# Substitutions in a nanobody against a bacterial KilA-N domain-containing protein

The starting design is a 115-residue nanobody (VHH) for which the model finds no reliable placement on its target, a bacterial KilA-N domain-containing protein. All structures and effects described here are computed predictions and may not reflect real binding.

Target sequence: MIRNWLRTRDTIEFLGLWESIHNSNFNPVEFDGFRKEAGANAFTLSPSQWINKTHAIGIVSKSGRYGGTFAHSDIALEFASWISAEFKLYLIQDYKRLKSDENSRLSLNWNLNREIAKIKGL

Starting design: QVQLVESGGGLVQAGGSLRLSCAASGFTSPIYLMAWYRQAPGKEREWVAAISVKYGITKYADSVKGRFTISRDNAKNTVYLQMNSLKPEDTAVYYCYVSDRDSYWGQGTQVTVSA

The predicted pose of the binder on its target:
Amino acid sequence: MIRNWLRTRDTIEFLGLWESIHNSNFNPVEFDGFRKEAGANAFTLSPSQWINKTHAIGIVSKSGRYGGTFAHSDIALEFASWISAEFKLYLIQDYKRLKSDENSRLSLNWNLNREIAKIKGL
Amino acid sequence: QVQLVESGGGLVQAGGSLRLSCAASGFTSPIYLMAWYRQAPGKEREWVAAISVKYGITKYADSVKGRFTISRDNAKNTVYLQMNSLKPEDTAVYYCYVSDRDSYWGQGTQVTVSA
């Protein structure tokens, strides 16, 4: 699952953007190499290769009994959206709902300010 | 058509400075990365410095940290390499590298640092 996720160019571009924002030690040359190779039939990328080559911090690979691959919450949400079309649709719809609620509140405040200005002009 | 035009190479004494320029034109996709690589005779091409156009990150090879500075002019799609405190081991052909969806290389400019 994670290997198939890491093979896609969209995934690598998302990870690269996230690391560029949050990680001053991120290696953009290694990232660009992976970005260009992504999506090719022979391309594979493990979490360890990504971490070791780019100095990424958004994904962490731990060994041992309680080991595995761990991710920052932004990246975990992207992974969940990649796995589940239902989850991706939920996130999109919930974002649209929240923005619609915000726009309605801003429009109401603007209308109230206009009404107050009319009263003061009296 | 994509074109990369490099300039600024030459002969300089050790401890001196040079500034390389690479003007990039003809790109139909947004540029992701601009970089400098170098190749000394008998050696593999190695990266020197990179600037992420999209993400705003600069990175340097350990051998040049503190001596070289990469920068770019967004308005002109031009990348620069300011090379200070030059050493004989910096002698190489320096190549401009630019990527969008594809990779593009300049023809190279010779930098020679004499003892």
């Amino acid at each position: 699952m994670i290997r198939n996720w890491l093979r896609t160019r969209d995934t690598i571009e998302f990870l690269g953007l996230w690391e560029s924002i949050h990680n001053s030690n991120f290696n953009p040359v290694e990232f660009d190499g992976f970005r260009k190779e992504a999506g090719a039939n022979a391309f594979t990328l493990s979490p360890s290769q990504w971490i070791n080559k780019t100095h990424a911090i958004g994904i962490v690979s731990k060994s041992g009994r309680y080991g595995g691959t761990f991710a920052h919450s932004d990246i975990a949400l992207e992974f969940a959206s990649w796995i589940s079309a239902e989850f991706k649709l939920y996130l999109i719809q919930d974002y649209k709902r929240l923005k619609s609620d915000e726009n309605s509140r801003l429009s109401l405040n603007w209308n109230l300010n206009r009404e107050i200005a009319k009263i003061k002009g009296l | 058509q994509v074109q990369l035009v490099e300039s600024g190479g030459g002969l300089v004494q050790a401890g001196g400075s040079l500034r390389l320029s690479c003007a990039a034109s003809g790109f139909t996709s947004p540029i992701y990365l601009m970089a400098w690589y170098r190749q000394a005779p008998g050696k593999e091409r190695e990266w020197v410095a990179a600037i992420s156009v999209k993400y705003g990150i600069t990175k340097y090879a350990d051998s040049v940290k503190g001596r070289f500075t990469i920068s770019r002019d967004n308005a002109k799609n031009t990348v620069y390499l300011q090379m200070n405190s030059l050493k004989p081991e910096d002698t190489a052909v320096y190549y401009c590298y630019v990527s969008d969806r594809d990779s593009y290389w300049g023809q190279g400019t010779q930098v020679t640092v004499s003892a």

Residues are numbered sequentially along each chain, without an antibody numbering scheme. Each variant is built on, and compared with, the current lead, which is initially the starting design.

## 1. Y32I

The Y32I variant is predicted to bind about as tightly as the current lead. It trades an aromatic ring in CDR1 for a branched aliphatic side chain. The binder's placement is uncertain both before and after, so no contacts can be compared. The starting design remains the lead.

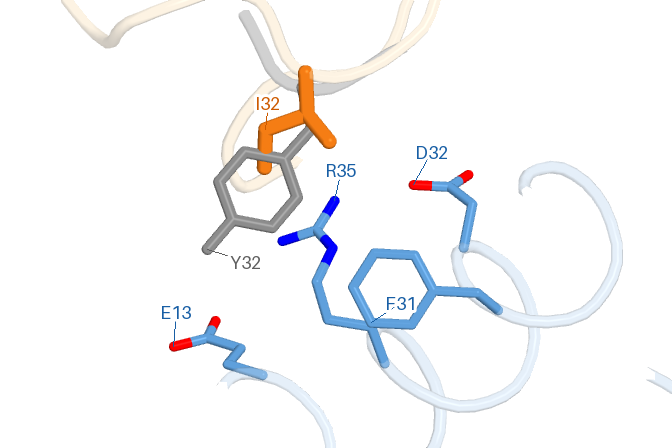
Y32I near target Glu13, Phe31, Asp32 and Arg35, with the old side chain gray, the new one orange and target residues blue. In every panel, a dashed line is a polar contact in that particular model; the text follows the consensus of the predictions, so the two can differ.

## 2. Y32W

Y32W probably leaves the binder holding the target about as tightly as before. The larger ring now has a modelled position, lying against target Glu13, Phe31 and Arg35. These contacts bring no clear gain, and the substitution is set aside.

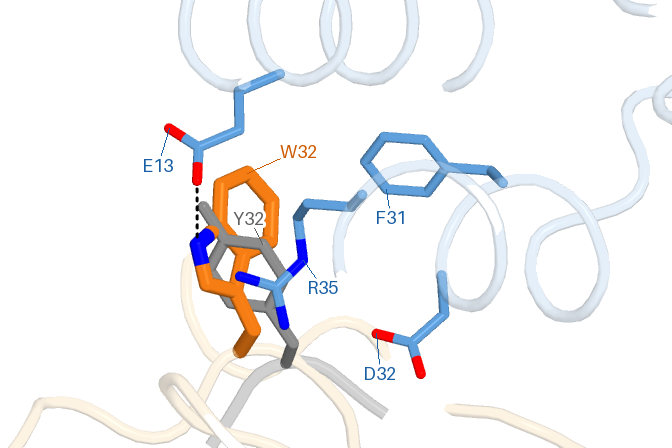
Y32W with target Glu13, Phe31, Asp32 and Arg35.

## 3. S52D/D100S/R101E

For S52D/D100S/R101E, predicted binding moves upward. The previously unplaced binder now docks, with Asp52 in CDR2 forming a salt bridge to Arg35 on a target helix. In CDR3, Ser100 and Glu101 only graze target Lys36.

A more acidic binder plausibly suits these neighboring basic residues, though this variant cannot separate the three contributions. All three are carried forward in the new lead.

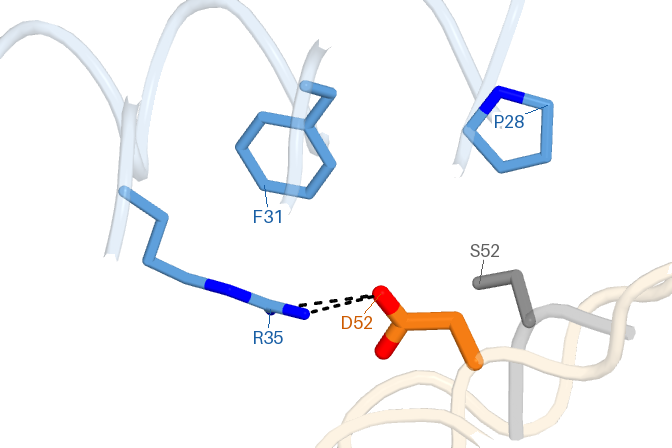
S52D with target Pro28, Phe31 and Arg35.

## 4. Y32A/S99P/D102N

Applied to the current lead, Y32A/S99P/D102N strongly disfavors binding in the model. In the lead, binder Tyr32 rests against target Arg35, Ser99 hydrogen-bonds to target Asp32 and Lys36, and the backbone of Asp102 also bonds to Lys36. The variant has no dependable pose.

Alanine removes a packing surface, proline lacks a hydroxyl and constrains the backbone, and asparagine removes a negative charge. Any of these could contribute, and none is kept.

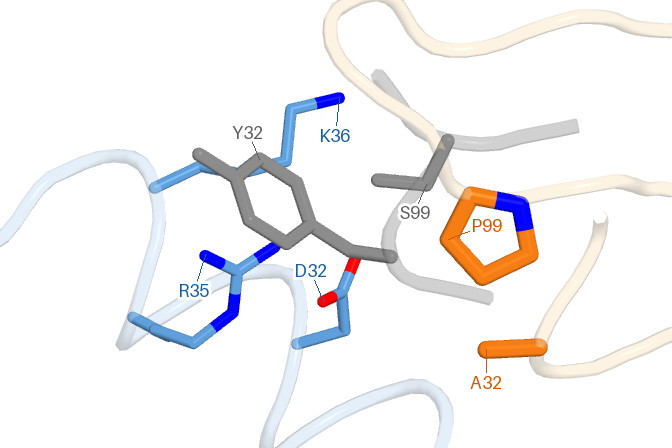
S99P and Y32A with target Asp32, Arg35 and Lys36.

## 5. K54E/S99H

With K54E/S99H introduced, the predicted affinity falls sharply. Binder Lys54 had been just within reach of target Glu13, and Ser99 had been bonded to target Asp32 and Lys36. The model can no longer place the binder reliably.

Glutamate may be repelled by Glu13, and histidine may be too large for the serine's niche. Both variants that replace Ser99 fare badly, but neither changes it alone. The lead is unchanged.

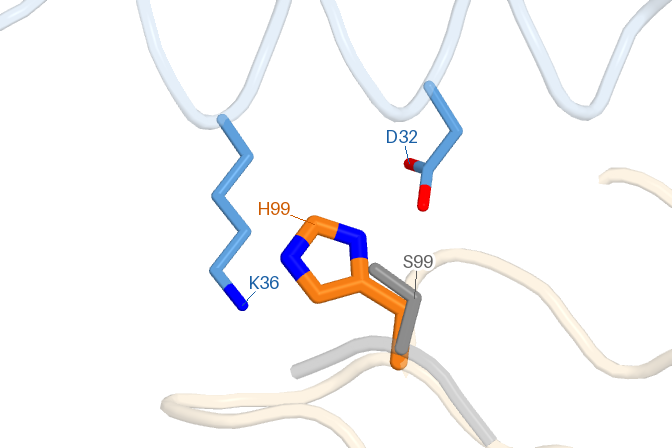
S99H with target Asp32 and Lys36.

## 6. A35R

Incorporating A35R is expected to reduce affinity greatly. Binder Ala35, at the end of CDR1, makes no lasting contact with the target, yet arginine here leaves the complex without a settled arrangement. No lost contact at this position explains the result. The long, charged side chain may crowd the interface or disturb the nanobody's own packing, and alanine stays.

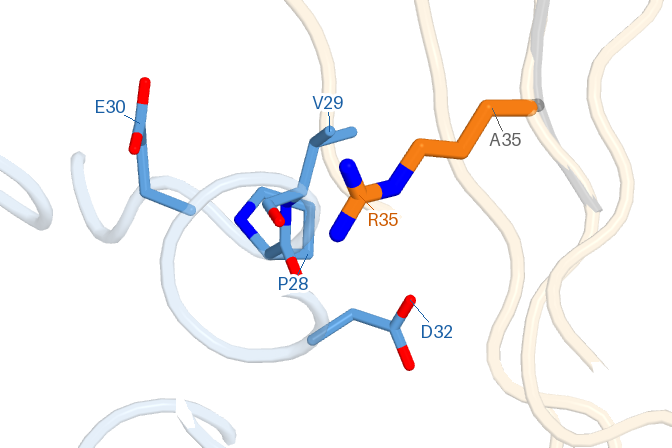
A35R laid onto the earlier design's pose, with target Pro28, Val29, Glu30 and Asp32.

## 7. I57H/S100W

The modelled complex with the I57H/S100W variant is much weaker than that with the current lead. Binder Ile57 had packed against target Ser20, while Ser100 had only brushed target Lys36. The docking now becomes uncertain.

Histidine is a more polar replacement for an aliphatic contact, and tryptophan adds considerable bulk to CDR3. The loss cannot be assigned to either one, and both are dropped.

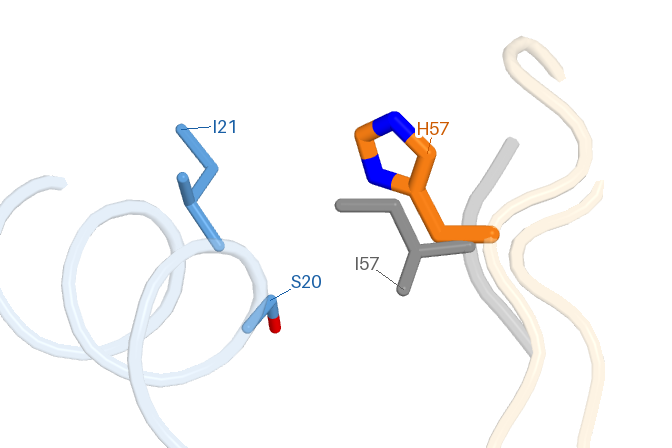
I57H laid onto the earlier design's pose, with target Ser20 and Ile21.

## 8. D52N/K54F/Y55F

D52N/K54F/Y55F probably leaves the binder holding the target less tightly. In the lead, binder Asp52 pairs with target Arg35 and Lys54 lightly touches target Glu13. Binder Tyr55 hydrogen-bonds to Glu13, including its backbone, and packs against target Leu17 and Phe31.

The variant strips two charges and a hydroxyl from CDR2 and has no trustworthy pose. The loss of polar pairing is a plausible cause, though the individual shares are unknown. The lead stands.

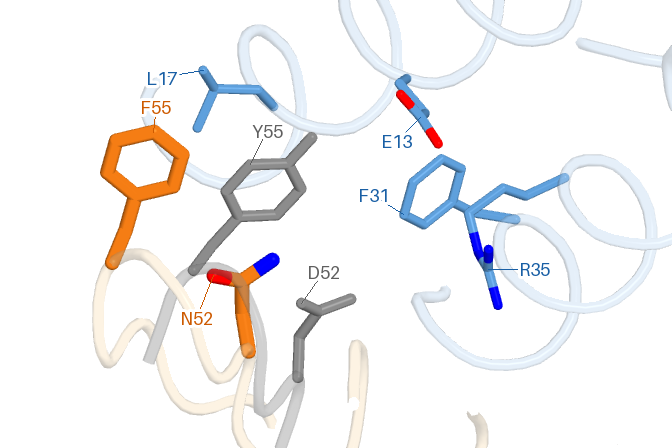
Y55F and D52N with target Glu13, Leu17, Phe31 and Arg35.

## 9. D52S

For D52S, the predicted direction of binding is downward. Restoring the original serine removes the carboxylate that pairs with target Arg35, and the binder's position is again unresolved.

This reversion isolates one part of variant 3 and shows that Asp52 matters in the lead. The charge is the likely reason, which also fits the decline of the variant carrying neutral Asn52. Aspartate is retained.

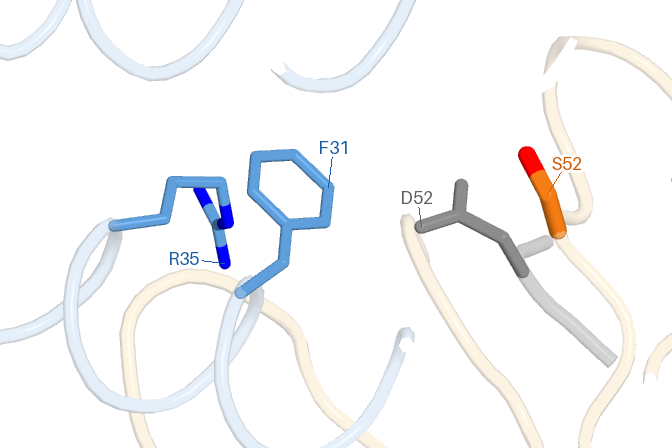
D52S with target Phe31 and Arg35.

## 10. S103D

Applied to the current lead, S103D favors binding in the model. Binder Ser103 in CDR3 had hydrogen-bonded to target Lys36, and aspartate turns that contact into a salt bridge. Elsewhere, binder Ile57 gains contact with target Pro28 as framework Trp47 loses it.

The gain probably comes from giving the lysine an oppositely charged partner, as target Arg35 already has. This variant becomes the lead.

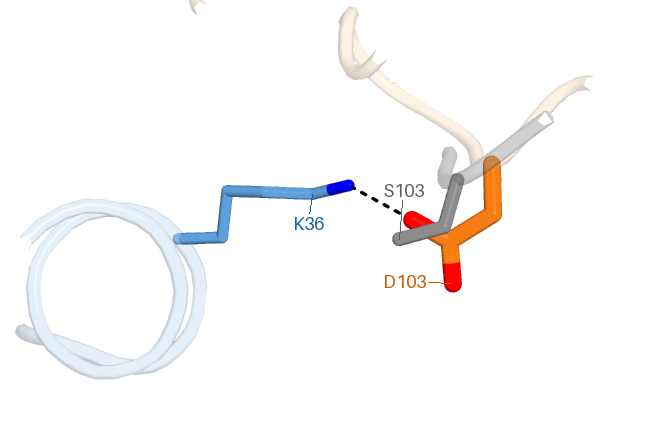
S103D with target Lys36.

## 11. S100L

With S100L introduced, the computed affinity falls. In the current lead, the backbone of binder Ser100 hydrogen-bonds to target Lys36, whereas Leu100 makes only glancing contact with it.

Because the lost bond belongs to the backbone, the effect is probably indirect, with the larger hydrophobic side chain shifting the loop. That would also fit the poor result of the variant containing Trp100. Serine stays.

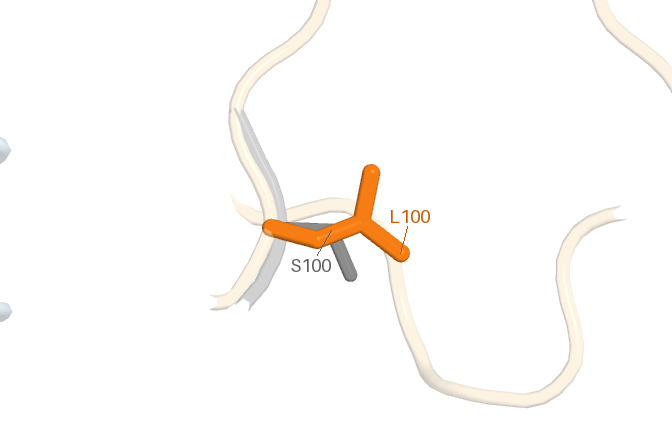
S100L, with no target residue close enough to be drawn.

## 12. Y32N

Incorporating Y32N is predicted to boost affinity. Binder Tyr32 had hydrogen-bonded to target Arg9 and packed against Arg35 and Lys36. The smaller asparagine only skims target Asp32, Arg35 and Lys36.

The interface rearranges around it. Binder Tyr37 meets target Val29, Trp47 returns to target Pro28, and Lys59 bonds to the backbone of target Ser20. Binder Tyr55 loses target Phe31, Ile57 loses target Pro28, and Ser100 gives up its backbone bond to target Lys36.

Local contacts do not explain the gain, which may come from a better overall seating. Smaller is not automatically better here, since isoleucine was neutral in the starting design and alanine was part of a much weaker predicted binder. Y32N joins the lead.

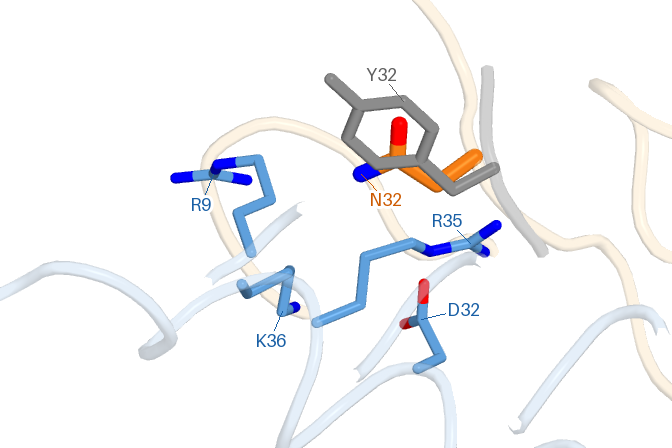
Y32N with target Arg9, Asp32, Arg35 and Lys36.

## 13. Y97L

The Y97L variant is predicted to bind far less tightly than the current lead. Binder Tyr97, at the base of CDR3, only lightly touches target Asp32 and Lys36, and leucine instead grazes target Val29. Binder Asp103 also ends up close to the like-charged target Asp32.

Such light contacts hardly account for so large a loss. The ring may help hold CDR3 in a position that keeps the two carboxylates apart. Tyrosine is kept.

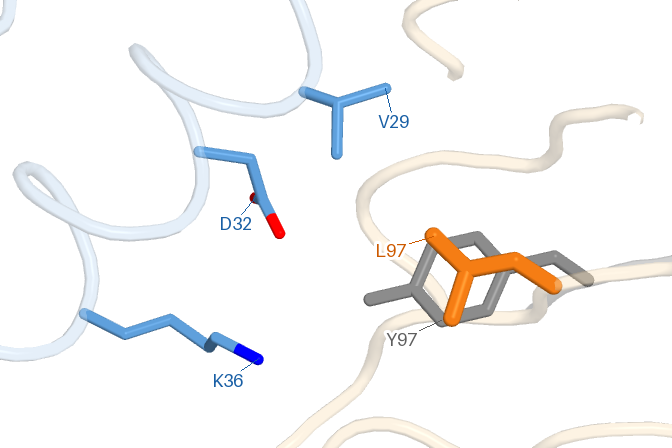
Y97L with target Val29, Asp32 and Lys36.

## 14. Y55I

Y55I probably leaves binding about as tight as before. Binder Tyr55 hydrogen-bonds to target Glu13 and packs against Leu17, and isoleucine keeps only the packing. The hydrogen bond therefore appears dispensable as long as a hydrophobic side chain covers the leucine. With no clear gain, the lead keeps tyrosine.

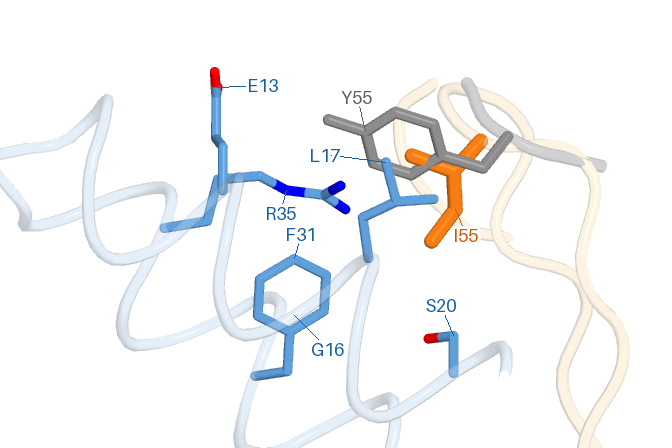
Y55I with target Glu13, Gly16, Leu17, Ser20, Phe31 and Arg35.

## 15. L33G

For L33G, predicted binding moves steeply downward. Binder Leu33 in CDR1 lies against target Pro28, Val29 and Asp32, and with glycine the model finds no convincing placement.

Removing the side chain probably leaves a gap over the nonpolar proline and valine, and glycine may also loosen the binder's backbone. Leucine remains.

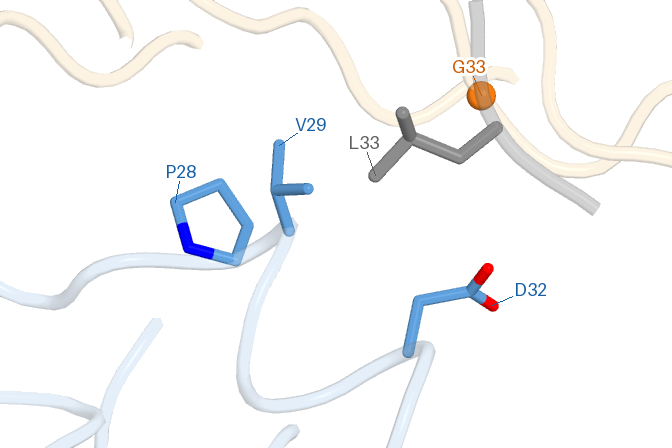
L33G with target Pro28, Val29 and Asp32.

## 16. Y55I/T58P

Applied to the current lead, Y55I/T58P favors binding in the model. Binder position 55 again loses its hydrogen bond to target Glu13, but isoleucine now packs against target Ser20 and Phe31 as well as Leu17. Neither threonine nor proline at binder position 58 makes a persistent contact. Binder Ile57 gains target Ile21, while Asp52 comes near the like-charged target Asp32.

Y55I alone was neutral on this same lead, so the gain depends on T58P, by itself or in combination. Proline may restrain CDR2 in a shape that seats both isoleucines better. Both substitutions are carried forward.

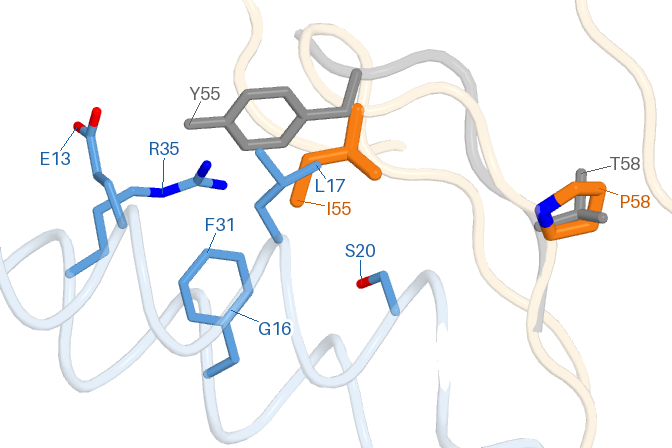
Y55I and T58P with target Glu13, Gly16, Leu17, Ser20, Phe31 and Arg35.

## 17. L33F/I55S

With L33F/I55S introduced, the expected affinity drops steeply. In the lead, binder Leu33 covers target Pro28, Val29 and Asp32, and Ile55 covers target Leu17, Ser20 and Phe31. The variant has no well-defined pose.

Phenylalanine may be too bulky for the first patch and serine too small and polar for the second, but the effects cannot be separated. Neither substitution is kept.

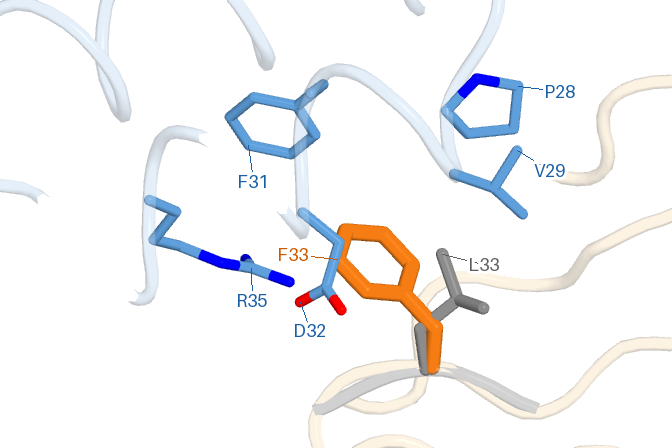
L33F laid onto the earlier design's pose, with target Pro28, Val29, Phe31, Asp32 and Arg35.

## The best design

The best design overall is variant 16, which carries Y32N/S52D/Y55I/T58P/D100S/R101E/S103D. It is predicted to bind far better than the starting design, with a confidently modelled interface across two helical stretches of the target and the loop between them.

Final sequence: QVQLVESGGGLVQAGGSLRLSCAASGFTSPINLMAWYRQAPGKEREWVAAIDVKIGIPKYADSVKGRFTISRDNAKNTVYLQMNSLKPEDTAVYYCYVSSEDDYWGQGTQVTVSA

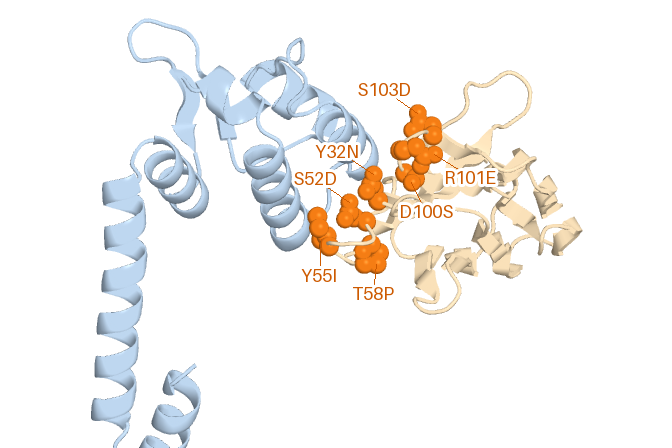
The whole final complex, with the target pale blue, the binder pale orange and side chains that differ from the start as orange spheres.

## What this target wants from a binder

The predictions favor acidic partners for target Arg35 and Lys36, supplied by binder Asp52 and Asp103. Each does better than serine in a direct comparison. Nearby, the small, polar binder Ser99 hydrogen-bonds to target Asp32 and Lys36, while binder Lys54 forms a salt bridge with target Glu13.

They also favor well-fitted hydrophobic side chains. Binder Leu33 covers target Pro28 and Val29, with framework Trp47 lying against the same pair and Asn27. Binder Ile55 covers target Leu17, Ser20 and Phe31, and Ile57 meets target Ser20 and Ile21. At the target's loop, binder Lys59 bonds to the backbones of Ser20 and Asn23, and Lys65 bonds to Asn25 and the backbone of Ser24, although neither lysine was varied.

Binder positions with little direct contact matter too. The predictions favor Asn32 over tyrosine, Pro58 alongside Ile55, and keeping Ala35, Tyr97 and Ser100.

They argue against removing the charge at binder position 52 or the side chain at 33, placing arginine at 35, and using leucine at 97 or 100. Replacing Ser99, enlarging Leu33 and putting polar residues at 55 or 57 also look unfavorable, though these were tested only in combination. Any further acidic residue needs careful placement, because target Asp32 sits close to the basic pair that the binder's aspartates engage.